Tuning a minibinder against a Salinibacterium PASTA domain protein

The target is a PASTA domain-containing protein from Salinibacterium hongtaonis.

Target sequence: MVSQHPNAQRPDVELIRYVQPNESASAQADCLIAAGFVNTTVTPDGGVVTDFGSAAQAEPFAIAGYTCRVQYPLDPKYTAPLTNAEVMFIYDYFVEELTPCLESEGFSVTAAQSRGKFAETYESGTAWHPYEGVIESTTTNEQWWSINARCPQMPTDFRD

Starting binder: MKRLKVYSKPVSDSSKIDQTIIVNIDGKNFVIIRYKDGSVSVSERFNPEGPPPIFGDAVLDKEELEIILSFIKM

Every structure and outcome here is computed, and none is measured.

The first variant, Tyr7Thr with Ser8Phe, is predicted to be neutral for binding. Both positions sit in the binder's first strand, which pairs with a target strand. Tyr7 touches target Thr43, Asp45, Gly47 and Trp145 and hydrogen bonds to Asp45, whereas threonine reaches only Val49. Phe8 keeps the backbone bond to target Val48 and adds packing against Phe61 and Gly65, so a loss and a gain may cancel. The starting design remains the current lead.

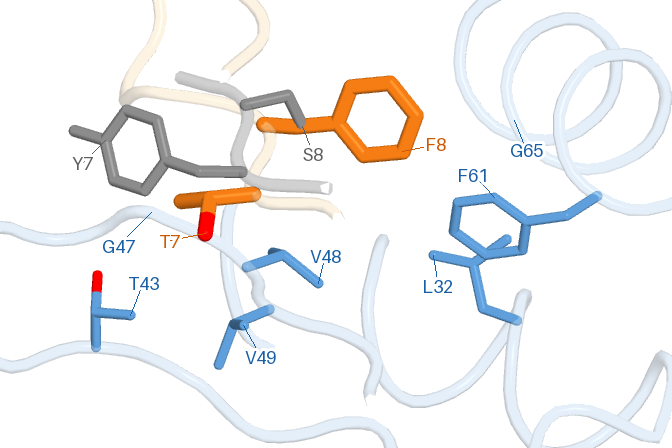
Tyr7Thr and Ser8Phe near target Val49 and Phe61, with old side chains gray, new ones orange and target residues blue. Here and below, any dashes link polar atoms that lie close in one sampled model; only those that persist from model to model count as bonds in the text.

With Pro52Phe and Ser70Asp, predicted binding holds steady. In a binder loop, Pro52 rests on target Ile135 and Glu136, and phenylalanine keeps only Glu136. On the binder's helix, Asp70 still touches target Glu59, but now brings a like charge to it. Neither change is kept.

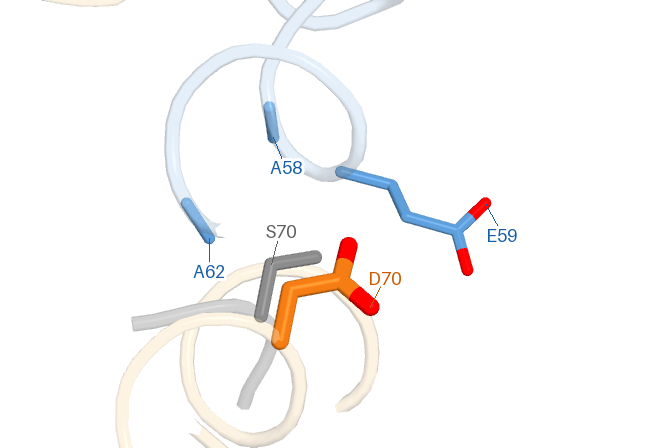
Ser70Asp beside target Ala58, Glu59 and Ala62.

Given Gln19Arg and Glu49Gln, the binder is modelled to hold the target far more loosely. It takes a different pose, in which loop residue 49 grazes a new patch of the target. Gln19, in the second strand, lies against target Arg69, while Arg19 finds no lasting contact. Repulsion between the arginines is a plausible cause, though the two changes are not separated.

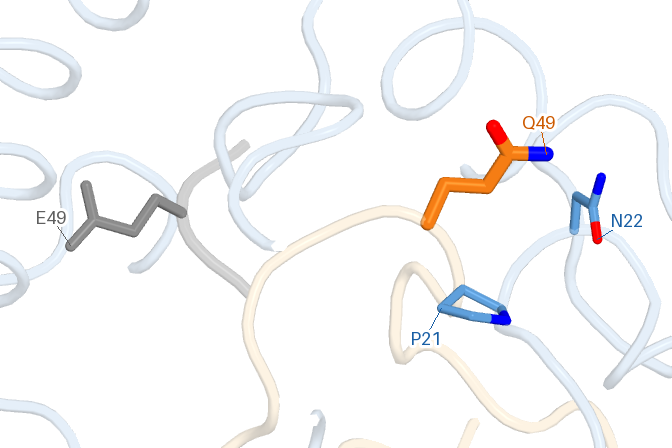
Glu49Gln near target Pro21 and Asn22, with the old binder laid onto the new pose.

Compared with the current lead, the binder carrying Leu4Ile and Phe71Arg shows a large loss of predicted affinity. Leu4 makes a backbone bond to target Phe52 and nestles against Phe52, Ala55 and Ala58, while Phe71, on the helix, covers target Phe61 and Ala62. The pose changes and neither replacement stays in contact. Arginine seems ill suited to this greasy surface, but isoleucine's different branching could also matter.

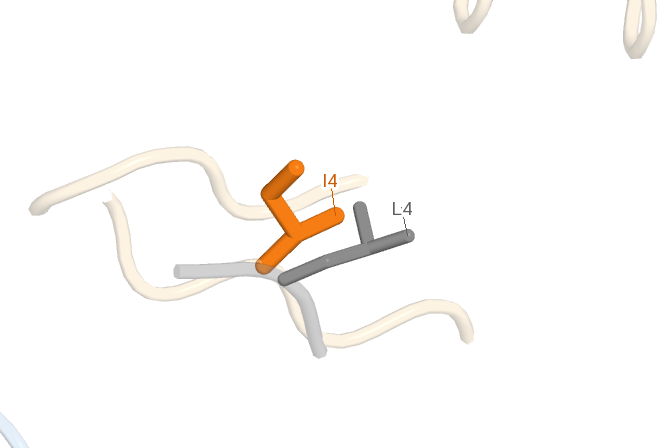
Leu4Ile, with the old binder laid onto the new pose and no target residue close enough to draw.

In terms of predicted binding, Ser12Tyr with Phe71Leu is neither a gain nor a loss. Loop residue 12 trades target Tyr78 for Pro21 and Leu74. Leu71 stays on target Phe61 and touches Ala58 instead of Ala62, which suggests that a hydrophobic side chain here need not be aromatic. The current lead stays.

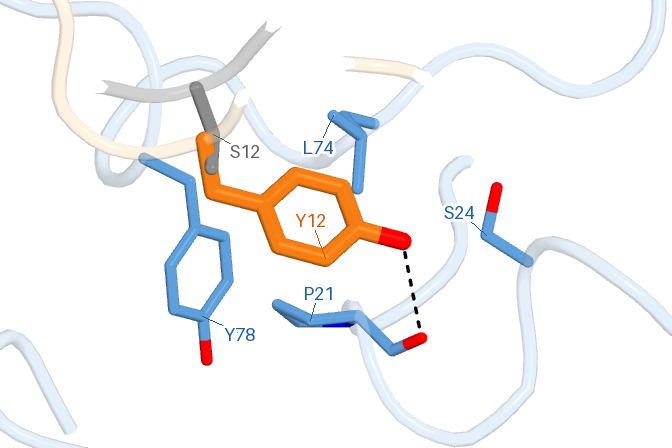
Ser12Tyr among target Pro21, Leu74 and Tyr78.

After Pro10Leu and Pro53Lys, the binder is expected to bind tighter. Pro10, at the end of the first strand, touches only target Leu74, whereas leucine also reaches Gln28 and Arg69. Loop residue 53 merely brushes target Ile135 before and after. The leucine's wider packing is the likelier explanation, although it is not tested alone. This variant becomes the current lead.

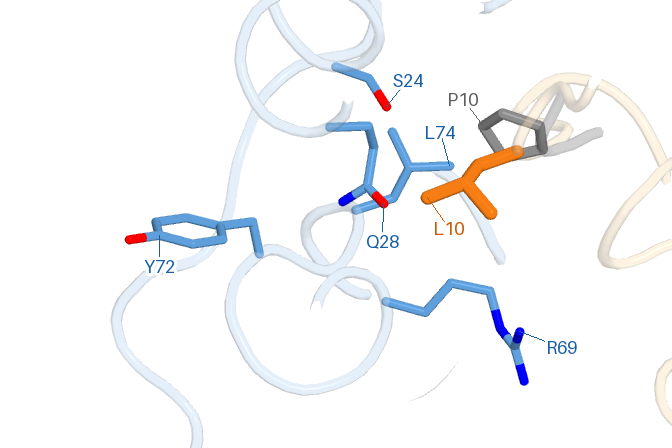
Pro10Leu beside target Gln28, Arg69 and Leu74.

Gly50Pro with Ser70Asp is predicted to be strongly unfavorable, and yields no reliable pose. In the current lead, loop residue Gly50 has no lasting target contact, and Ser70 only grazes target Ala58, Glu59 and Ala62. Since Asp70 was tolerated earlier, suspicion falls on the proline, which cannot adopt many of the backbone shapes open to glycine.

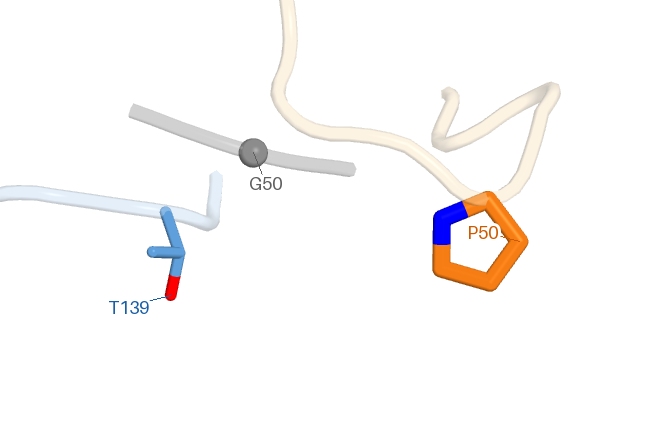
Gly50Pro near target Thr139, with the variant laid onto the earlier design's pose.

With Lys16Arg and Gln19Lys, predicted binding weakens sharply, and the binder cannot be placed with confidence. In the current lead, loop residue Lys16 touches target Glu123 and hydrogen bonds to its backbone. Arginine preserves that side chain's charge, while Lys19 introduces a new one where glutamine meets target Arg69. Repulsion again seems plausible.

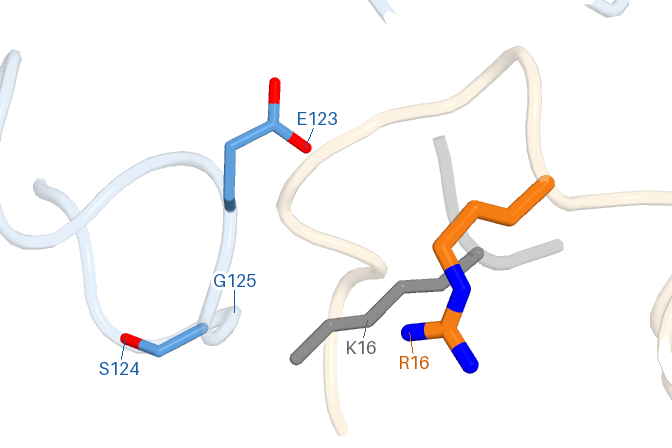
Lys16Arg near target Glu123 and Ser124, with the variant laid onto the earlier design's pose.

Carrying Val6Gln and Ser15Leu, the binder is computed to bind much more loosely, with no dependable pose. Val6 makes a strand backbone bond to target Thr50 and sits against Phe52 and Phe61, an awkward place for a polar amide. Loop residue Ser15 hydrogen bonds to target Glu123 and the Leu82 backbone, and leucine has no hydroxyl to offer. Either mismatch could be enough.

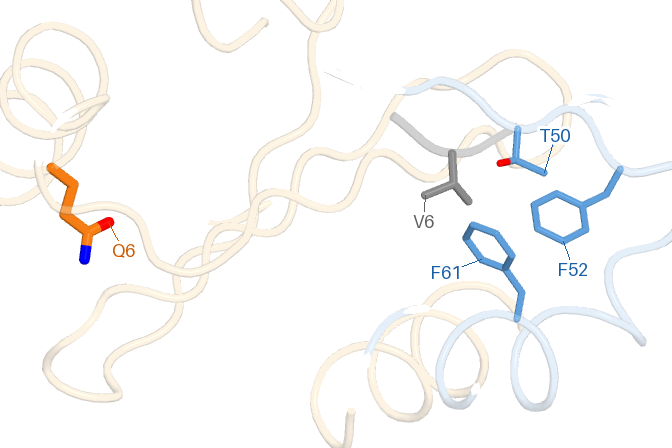
Val6Gln near target Thr50, Phe52 and Phe61, with the variant laid onto the earlier design's pose.

Relative to the current lead, the binder with Ser8Trp and Gln19Lys shows a steep drop in predicted affinity. No trustworthy pose emerges. Tryptophan might crowd the strand pairing with target Val48, although phenylalanine fit there earlier. More tellingly, all three variants so far with a positive residue 19, next to target Arg69, fare badly despite different accompanying changes.

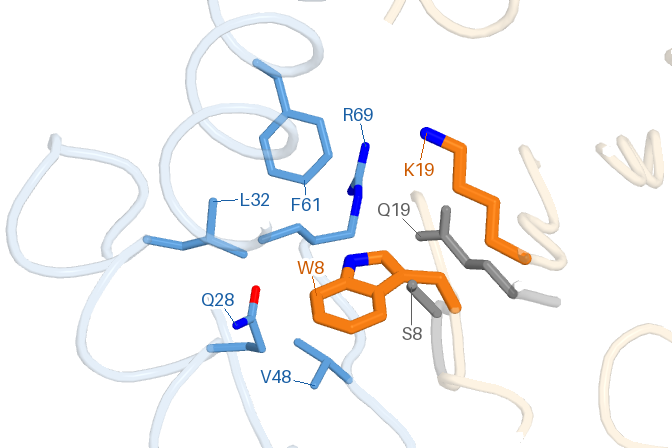
Ser8Trp and Gln19Lys with target Val48, Phe61 and Arg69.

For predicted binding, Phe71Leu with Met74Tyr is an improvement over the current lead. Leu71 keeps target Phe61 but gives up Ala62. At the binder's C-terminus, Tyr74 retains methionine's backbone bonds to target Arg10 and Arg69 and its packing on Arg10, Ala62, Ile63 and Tyr66. It loses target Gln9, but adds Pro11 and a hydrogen bond to Glu59. Elsewhere, binder Asp13 gains a backbone bond to target Tyr78 and a salt bridge to Arg159.

Leu71 appeared earlier in a neutral pair, so tyrosine, with a ring for packing and a hydroxyl for bonding, is the more probable contributor. Both changes enter the current lead.

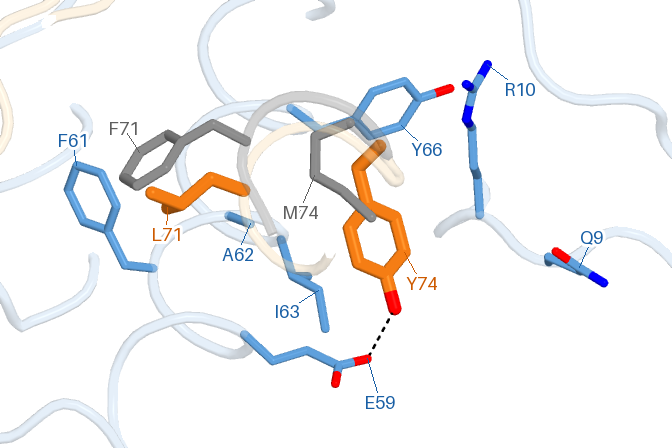
Phe71Leu and Met74Tyr among target Arg10, Glu59, Phe61, Ile63 and Tyr66.

After Lys9Ile and Lys16Leu, the model suggests the binder binds far more loosely. Lys9, in the first strand, hydrogen bonds to the backbone of target Asp45 and lies along Gly46 and Gly47, while Ile9 makes no lasting contact. Leu16 loses the bond to the target Glu123 backbone. The pose shifts, and binder Tyr7 lets go of target Asp45. Both sites appear to prefer a long hydrogen bond donor.

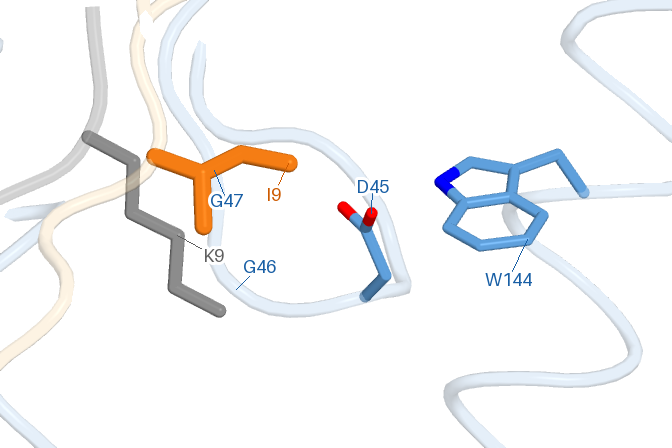
Lys9Ile beside target Asp45, Gly46 and Gly47.

Met1Leu with Lys53Asn is computed to be neutral for binding. Met1 rests on target Ser54 and Ala55, and leucine only skims Ser54. In the current lead, Lys53 now touches target Ile135 and Glu136 and bonds to the backbones of Glu136 and Thr138. Asparagine bonds to the Ile135 backbone instead, perhaps an adequate substitute. Neither change is kept.

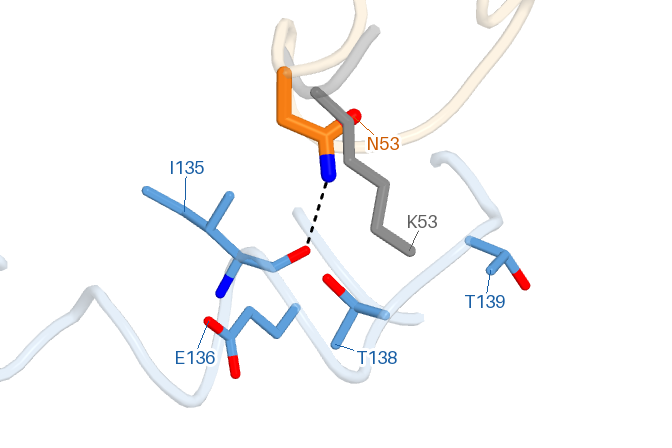
Lys53Asn near target Ile135, Glu136 and Thr138.

With Ser12Tyr and Gly50Pro, modelled binding weakens greatly. Tyr12 keeps target Pro21 but loses Tyr78, and neighboring binder Asp13 loses its bonds to target Tyr78 and Arg159. Gly50 makes a backbone bond to target Asn141 in the current lead, and proline drops it. Proline here has now appeared in two poor variants, though tyrosine, tolerated before, may also disturb the loop's newer contacts.

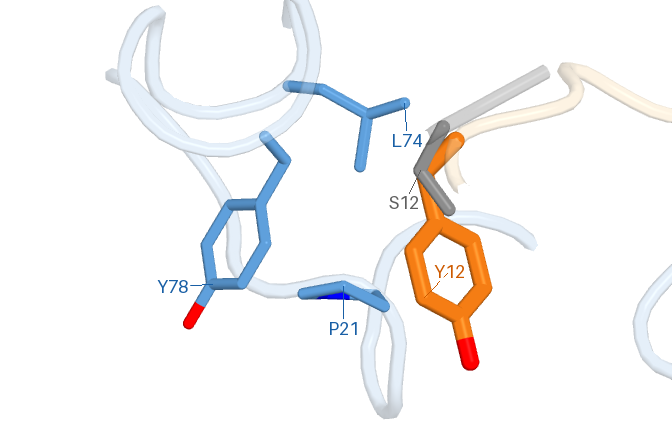
Ser12Tyr near target Pro21, Leu74 and Tyr78.

Bearing Met1Gln and Arg3Ala, the binder is predicted to grip the target much more loosely. Gln1 only brushes target Ser54 and Ala55, and Ala3 loses arginine's faint contact with target Gly53. Farther away, binder Asp13 loses its salt bridge to target Arg159, and binder Glu49 leaves target Thr140 and Asn141. The small local changes do not explain so large a drop.

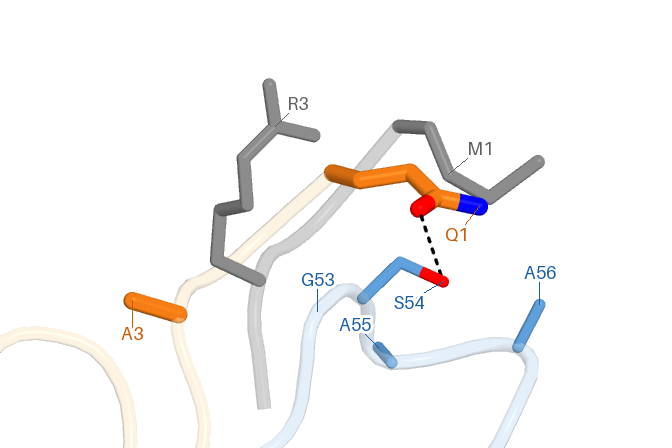
Met1Gln and Arg3Ala near target Gly53, Ser54 and Ala55.

Against the current lead, the binder carrying Arg34Gln and Ser70Pro shows a loss of predicted affinity. Gln34, in the third strand, removes a like charge near target Arg69, which might be expected to help. Pro70 keeps target Glu59 but loses Ala58, and binder Asp13 again loses its salt bridge. Proline may strain the helix, though its effect is not isolated.

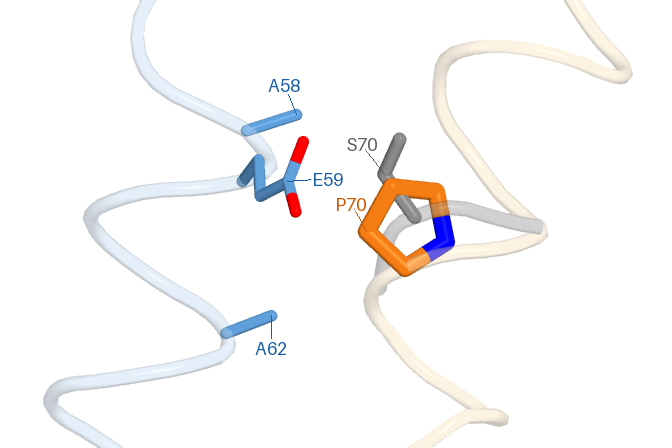
Ser70Pro beside target Ala58, Glu59 and Ala62.

The best design overall carries Pro10Leu, Pro53Lys, Phe71Leu and Met74Tyr. Its interface is confidently modelled, and it is predicted to bind better than the start.

Final binder: MKRLKVYSKLVSDSSKIDQTIIVNIDGKNFVIIRYKDGSVSVSERFNPEGPPKIFGDAVLDKEELEIILSLIKY

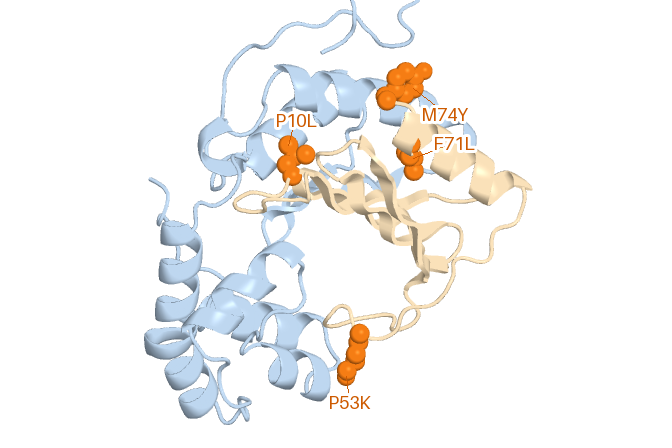
The final complex, with the target pale blue, the binder pale orange and side chains that differ from the start as orange spheres.

The predictions favor a binder whose first strand pairs with target Val48, Thr50 and Phe52, with hydrophobic side chains at binder positions 4, 6 and 71 covering the patch around target Phe52 and Phe61. They favor leucine at 10, reaching target Gln28, Arg69 and Leu74, and tyrosine at 74, packing on target Ile63 and Tyr66 while bonding to Glu59. Around that core, they favor hydrogen bond donors at binder positions 9, 15, 16 and 53, and aspartate at 13 facing target Arg159.

Because the changes come in pairs, the warnings are inferences. The predictions argue against a positive charge at binder position 19, polar or charged side chains at 6 and 71, greasy replacements at 9, 15 and 16, and proline at 50 or 70.